Substitutions in a minibinder against a Mycoplasma DUF1934 protein

A phenylalanine on one strand of the target met side chains from two binder helices at once. It belonged to a largely hydrophobic site on the DUF1934 domain-containing protein of Mycoplasma struthionis, and the binder was a 63-residue miniprotein. All structures and binding outcomes here were computed, not measured.

Target: MYLKYLLLSSNQNIEPSFESDYLKYTEETEGEFIVIKYKDLENNEASLRVSNNEAQIIFNGNKMDLALKRKVSNTFYFGEIKITFDCFLTSIVVKNKIIELNYDLLQNDTIIVSNIARFEFYKEKGGQLK

Starting binder: MSAEEELDKLSDEAEEILKSGNATKEEILKAIKKFERFRKRNGKNREAEVVLAMLIPLAIFKQ

Folding the sequences together gives this model.
Amino acid sequence: MYLKYLLLSSNQNIEPSFESDYLKYTEETEGEFIVIKYKDLENNEASLRVSNNEAQIIFNGNKMDLALKRKVSNTFYFGEIKITFDCFLTSIVVKNKIIELNYDLLQNDTIIVSNIARFEFYKEKGGQLK
Amino acid sequence: MSAEEELDKLSDEAEEILKSGNATKEEILKAIKKFERFRKRNGKNREAEVVLAMLIPLAIFKQ
């Protein structure tokens, strides 16, 4: 009933990581998609909509569309700032306890950074993955 | 301050954000704003774009 998400970067120069707190979530099925919805401690809405070959991540008014082995242009908004990158989903793992998205950010068809977004699902806070 | 010196300073600040995992959303957004201003003044720079591309997912996912 809780998720944590982690950001890992596989850029050769910098390997940052981020790990969220335990967040309550709901899960729905929409055709071939699993839809995960959760709120952070500030009540910002977030969702992950994922199938075997595409994903959409929505966080606080931003949207990232990913498609396996296909380039998708995404524009990100941070107040007045508007930044566009092409995104390329290289692999996707959808399992009972884990959803993992490996994607590249591109500029002019050149990979500039590779990221891993990993979602882990728990029954209890501080529990182990099942 | 030259563009190269400014980029070095901005990159050092961003590296601390990316390493710590404890940066606030406000700190991350402030860093993104500094890189966007750098981009407007100096055009796209590959090193700066790499750092900006790493900050964006963090700004999106960190609540």
């Amino acid at each position: 009933m809780y998720l944590k998400y982690l950001l890992l970067s596989s850029n050769q120069n910098i390997e940052p990581s981020f790990e969220s707190d335990y967040l309550k979530y709901t899960e729905e099925t929409e055709g071939e998609f699993i839809v995960i919805k959760y709120k952070d401690l500030e009540n910002n809405e977030a969702s992950l909509r994922v199938s075997n070959n595409e994903a959409q991540i929505i966080f606080n008014g931003n949207k990232m569309d990913l498609a396996l082995k296909r380039k998708v242009s995404n524009t990100f908004y941070f107040g007045e700032i508007k930044i566009t990158f092409d995104c390329f989903l290289t692999s996707i793992v959808v399992k009972n306890k884990i959803i993992e998205l490996n994607y590249d950010l591109l500029q002019n068809d050149t990979i500039i950074v590779s990221n891993i977004a990993r979602f882990e699902f728990y029954k209890e806070k501080g529990g182990q993955l099942k | 301050m030259s563009a190269e010196e400014e980029l070095d300073k901005l990159s050092d600040e961003a590296e601390e954000i990316l390493k710590s995992g404890n940066a606030t959303k406000e700190e991350i957004l402030k860093a993104i704003k500094k890189f966007e201003r750098f981009r407007k003044r100096n055009g796209k720079n590959r090193e700066a774009e790499v750092v900006l591309a790493m900050l964006i997912p963090l700004a999106i996912f960190k609540q």

Binder helix 2 lay against target F78 and I81, while helix 3 ran from target I112 past F85, F76 and F78 to Y5. Each mutant was made from the working design, the best so far, and compared with it. Substitutions always refer to the binder.

The first mutant was K44->E + F61->W. Loop residue K44 grazed target Q107, while F61, ending helix 3, packed among target Y5, L7, I57, F59 and M64 and made a backbone hydrogen bond to Y5. The interface was predicted to bind no differently, so the starting design stayed. E44 remained peripheral. W61 traded target F59 and M64 for A117 and F119 and hydrogen-bonded to Y103, suggesting room for a larger ring.

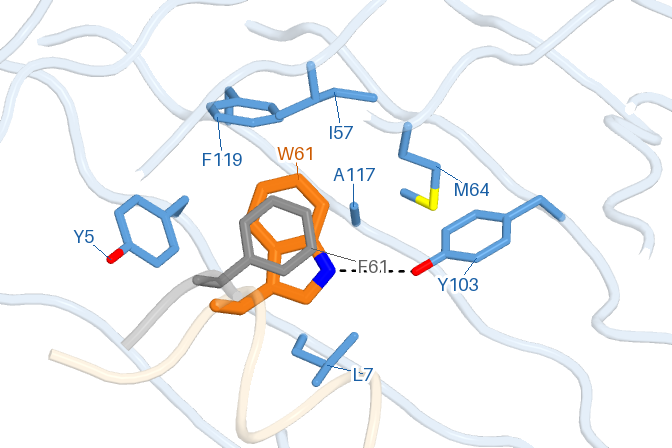
F61->W among target Y5, L7, I57 and Y103, with the old side chain gray, the new one orange and target residues blue. Throughout, dashed lines are the polar contacts of just the one model drawn; the text follows the consensus of the predictions, so the two can differ.

In K25->R + M54->K, the old helix 2 lysine brushed target N60, and the helix 3 methionine packed on target N11 and V113. Predicted affinity came out ahead, and this became the working design. R25 packed on target N60, which also gained hydrogen bonds from binder Q63 and the I60 backbone, while K54 only skimmed target V113. The polar contacts may have helped, though neither substitution was tested alone.

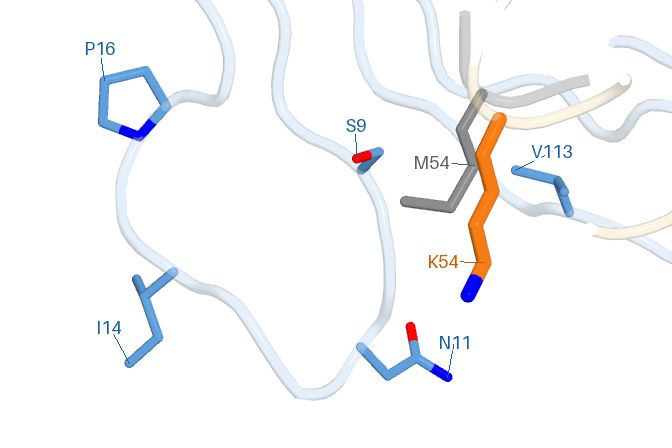
M54->K near target N11 and V113.

F61->Y added a hydroxyl to the ring seated among target Y5, L7, I57, F59 and M64. The binder held the target less firmly in the model. Y61 gained target F18 but lost L7, M64 and the backbone bond to Y5, and the binder I60 bond to target N60 disappeared. The hydroxyl probably suited this greasy pocket poorly.

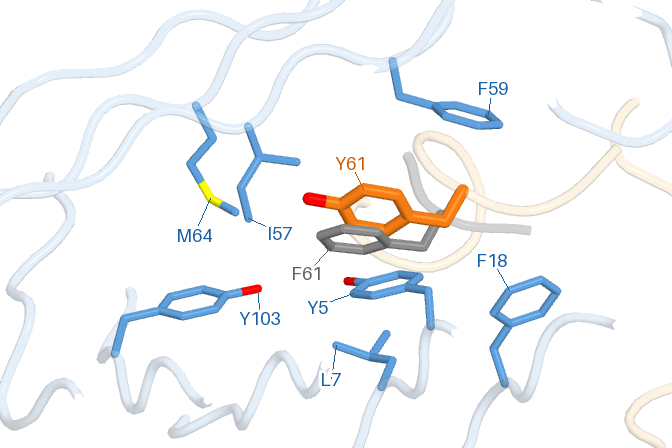
F61->Y among target Y5, L7, F18 and F59.

F61->I put a branched aliphatic side chain in the same pocket. The interface was expected to bind worse. No reliable pose emerged, so the contacts were unknown, but isoleucine plausibly could not fill the space of a flat ring.

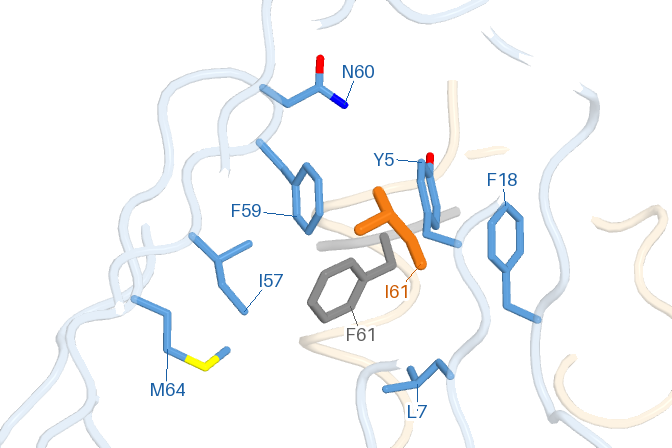
F61->I with target Y5, L7, I57 and F59.

R25->E + R39->Q replaced two helix 2 arginines, one packed on target N60 and one barely reaching target I83. Computed affinity came out behind. The complex was too uncertain to interpret, and the charge reversal at 25 could not be separated from the lost charge at 39.

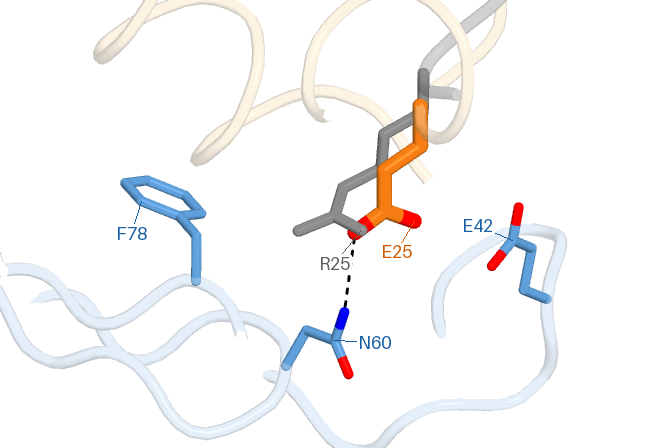
R25->E near target E42 and N60.

R46->F + I60->V altered both ends of helix 3. R46 skirted target T110, I111 and I112, while I60 packed on target F76 and F78 and bonded to N60 through its backbone. The binder was predicted to hold just as firmly, and the pair was not kept. F46 settled on target I112. V60 kept the old contacts and added target N62, so a smaller hydrophobe seemed tolerable.

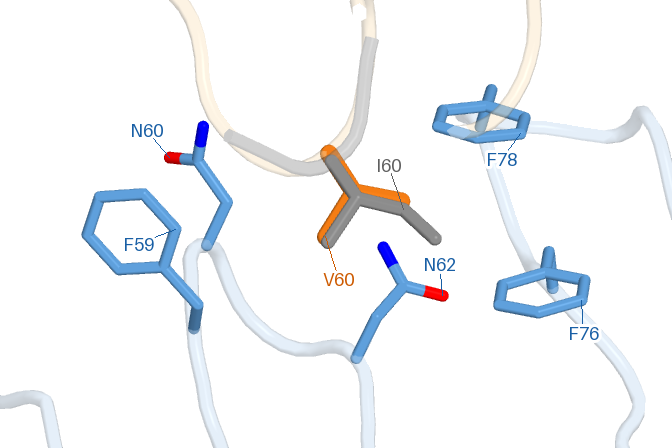
I60->V beside target N60, F76 and F78.

In L58->I + K62->V, the helix 3 leucine had rested on target L7 and S17. The loop lysine had packed on target F18, its backbone bonded to target N60. The modelled interface bound worse, without a trustworthy pose. Both new residues branch at the beta carbon, which might have strained the helix end, but no contacts were available to support this.

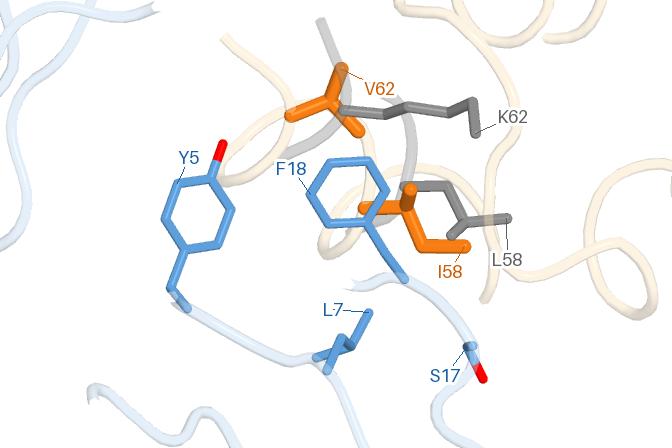
L58->I + K62->V near target L7, S17 and F18.

R46->Y + I56->V changed the arginine bordering target I112 and a mid-helix isoleucine packed on target F76, F78, I83 and F85. Expected affinity came out ahead, and both substitutions entered the working design. Y46 packed on target I112 and V56 kept the same partners, though binder F61 left target M64. Valine may have fitted more comfortably, or tyrosine covered the edge better. Phenylalanine at 46 had made the same contact without a net gain, so that contact alone was an incomplete explanation.

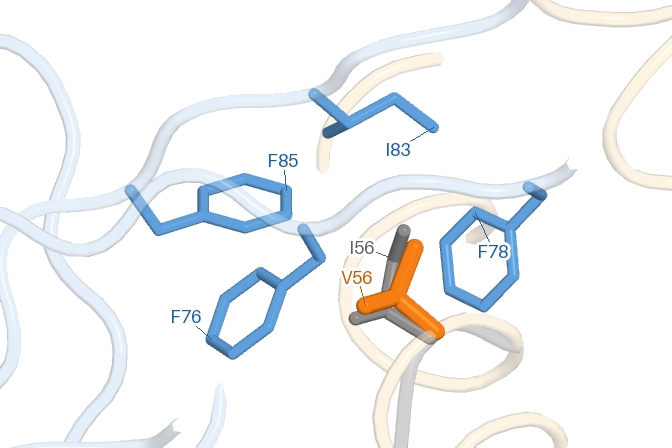
I56->V against target F76, F78, I83 and F85.

E49->L + P57->H, both in helix 3, replaced a glutamate hydrogen-bonded to target Q107 and a proline packed on target L7 and L105. The binder was computed to hold less firmly. L49 exchanged its bond for packing on target F85, Q107 and I112. H57 reached target N115 and hydrogen-bonded to Y103, but binder I60 lost target F78 and its bond to N60. The bulky histidine may have displaced the helix, or the Q107 bond was missed.

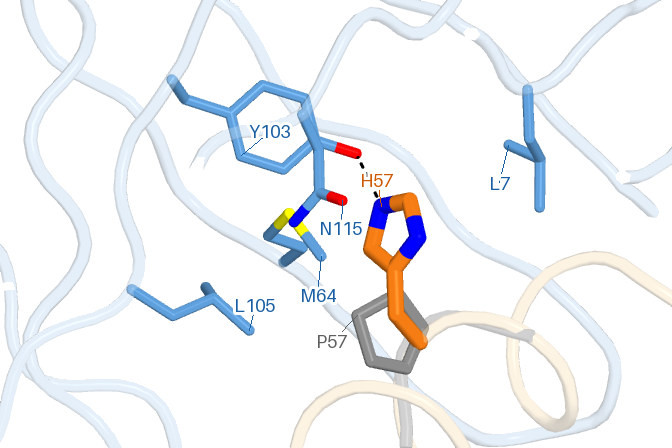
P57->H among target L7, Y103, L105 and N115.

L52->Y enlarged a helix 3 residue lying on target I83. The interface was predicted to bind worse. Y52 added target F85, but binder E36, Y46 and A53 lost target I81, I112 and L105, respectively. The ring probably pushed its neighbors out of position.

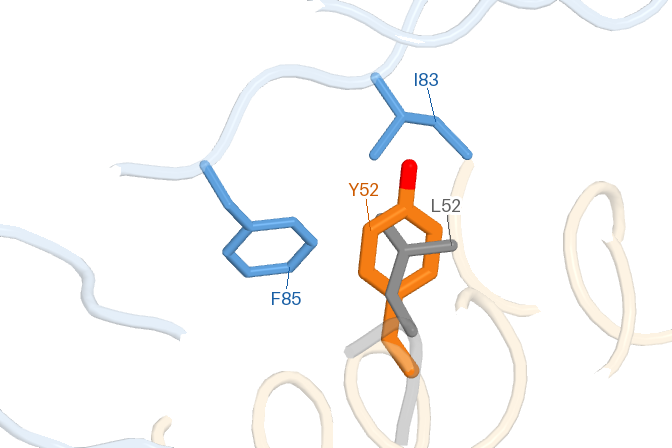
L52->Y beside target I83 and F85.

V50->M + F61->Y changed a helix 3 valine on target I112 and the ring among target Y5, L7, I57 and F59. Modelled affinity came out behind. M50 only grazed target I112 and V113. Y61 kept its backbone bond this time but traded target I57 for F18. Tyrosine had already fared worse alone, leaving methionine's share unclear.

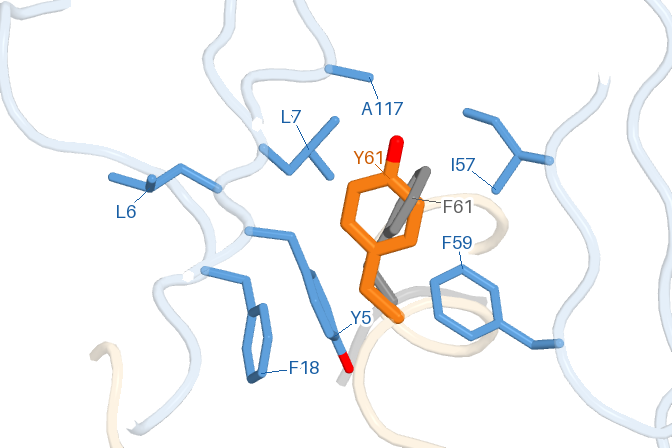
F61->Y with target Y5, L7, F18 and I57.

In E49->S + A53->L, the glutamate had bonded to target Q107, and the helix 3 alanine had nestled against target F85, L105, I112 and V113. The binder was expected to hold less firmly. S49 preserved the bond, but L53 lost target L105 and V113, and binder V56 lost target I83. Leucine may have propped the helix away from the strands.

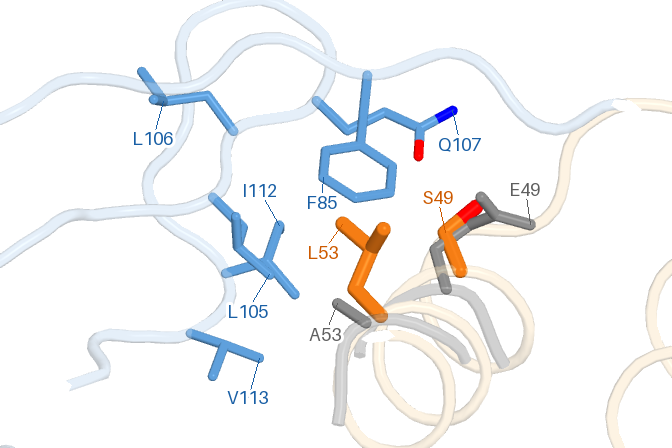
E49->S + A53->L near target F85, L105, Q107 and I112.

L52->A trimmed the leucine covering target I83. The computed interface bound worse. A52 barely reached target F85, and binder F35 took up contact with target I83, evidently without compensating. Together with the tyrosine result, this suggested a need for a medium-sized hydrophobe.

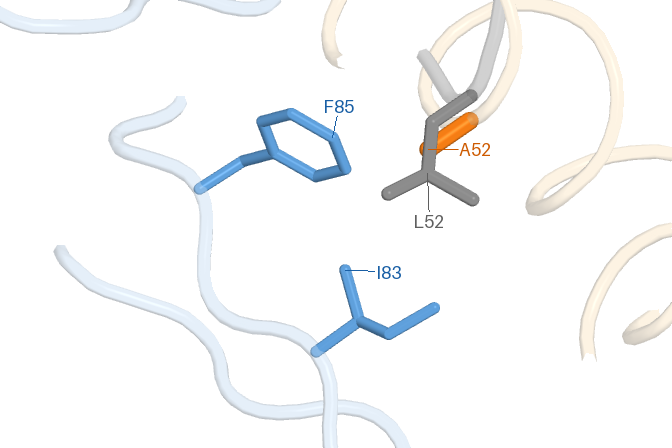
L52->A beside target I83 and F85.

K33->T + Q63->R replaced a helix 2 lysine on target I81 and the terminal glutamine, which packed on target D40 and L41 and bonded to the L41 backbone. Predicted affinity came out behind. T33 still touched target I81, while R63 gave up the glutamine's contacts to pack on target E42. The lost bond was a plausible cost, and the nearby acids offered no salt bridge in return.

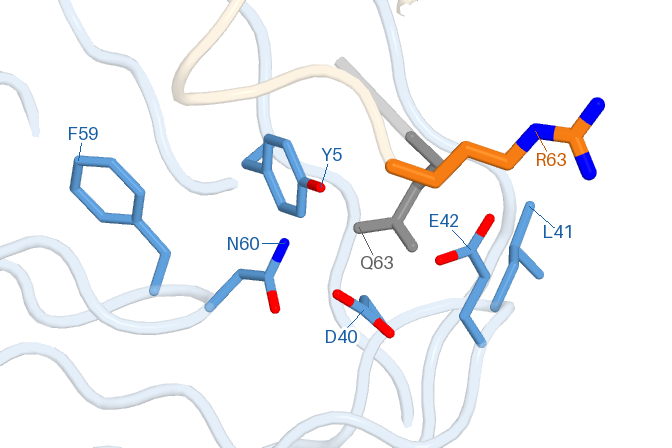
Q63->R near target D40, L41 and E42.

K33->F + K44->Q changed the lysines resting on target I81 and grazing target Q107. In the model the binder held just as firmly, and the working design stayed. F33 packed on target I81 and Q44 hydrogen-bonded to target Q107, but binder Y46 and A53 lost target I112 and L105. Gains and losses may have cancelled.

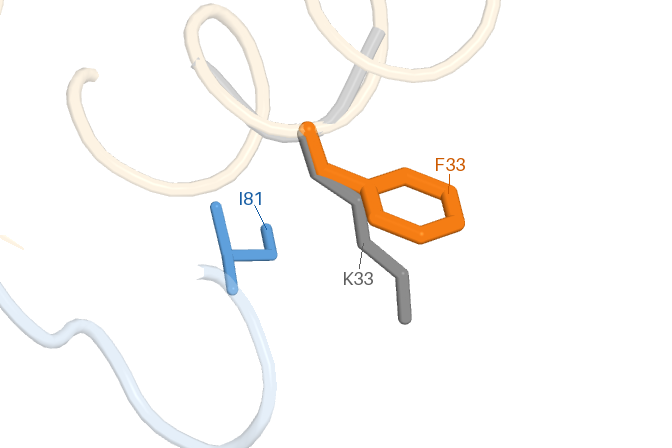
K33->F against target I81.

K33->I + A53->V altered the lysine on target I81 and the alanine against target F85, L105, I112 and V113. The interface was expected to bind worse. I33 kept its partner, V53 lost target V113, and the binder K62 backbone lost target N60. As with leucine, crowding at 53 seemed likely, though neither enlargement was tested alone.

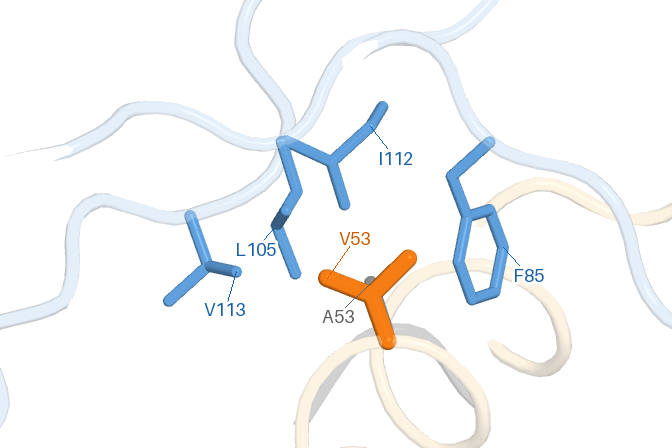
A53->V among target F85, L105, I112 and V113.

In I32->L + Q63->M, the helix 2 isoleucine had lightly touched target F78, I81 and I83, and the glutamine had engaged target D40 and L41. Computed affinity came out behind. Both new residues packed on target F78, and binder K33 formed a salt bridge with target E80, but the backbone bonds from binder I60 and K62 to target N60 vanished. Methionine, lacking an amide, probably left the tail poorly anchored.

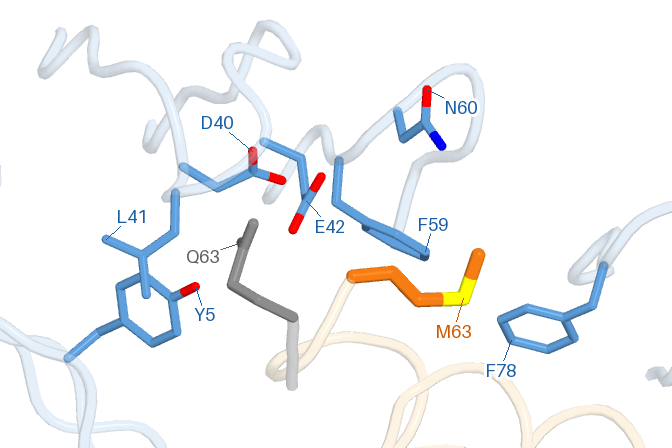
Q63->M with target D40, L41, N60 and F78.

P57->S replaced the helix 3 proline packed on target L7 and L105. The binder was predicted to hold the target far more firmly, and serine was kept. S57 hydrogen-bonded to target N115 and binder F61 gained target F18, although binder A53 and I60 lost target L105 and F78. Serine probably supplied a polar partner without histidine's bulk, and restoring the backbone NH that proline lacks may have eased the helix.

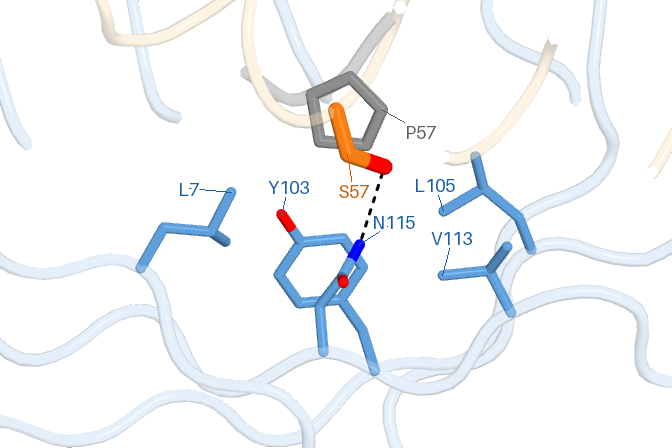
P57->S near target L7, L105 and N115.

The best design carried K25->R + R46->Y + M54->K + I56->V + P57->S. Its modelled interface was confident, and its predicted binding far exceeded that of the start.

Final binder: MSAEEELDKLSDEAEEILKSGNATREEILKAIKKFERFRKRNGKNYEAEVVLAKLVSLAIFKQ

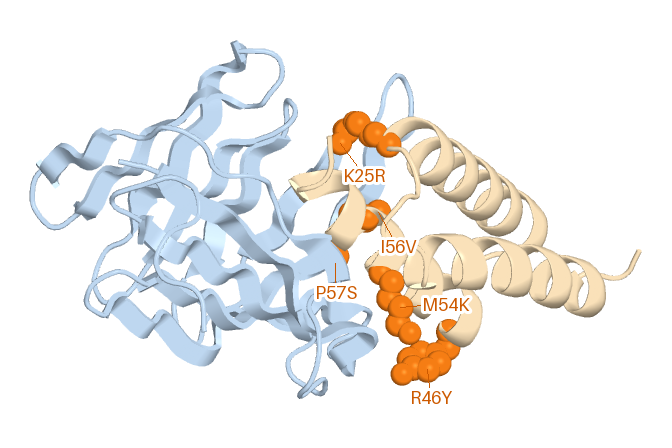
The final complex, with the target pale blue, the binder pale orange and side chains that differ from the start as orange spheres.

The predictions favored a helix fitted closely to the target's hydrophobic strands. Binder position 61 needed a nonpolar aromatic beside target Y5 and L7, with phenylalanine retained and tryptophan apparently tolerated. Leucine suited 52 over target I83, valine suited 56 against target F76 and F78, and alanine appeared best at 53 against target F85 and I112. The clearest gain came from a small polar serine at 57, facing target N115.

Around that core, the favored design kept binder E49 bonded to target Q107, Y46 on target I112, R25 and the tail backbone at target N60, and Q63 at target D40 and L41, though the side-chain evidence came from paired substitutions. The predictions argued against proline at 57, tyrosine or isoleucine at 61, and tyrosine or alanine at 52. More tentatively, they discouraged extra bulk at 53 or 57 and loss of the terminal glutamine.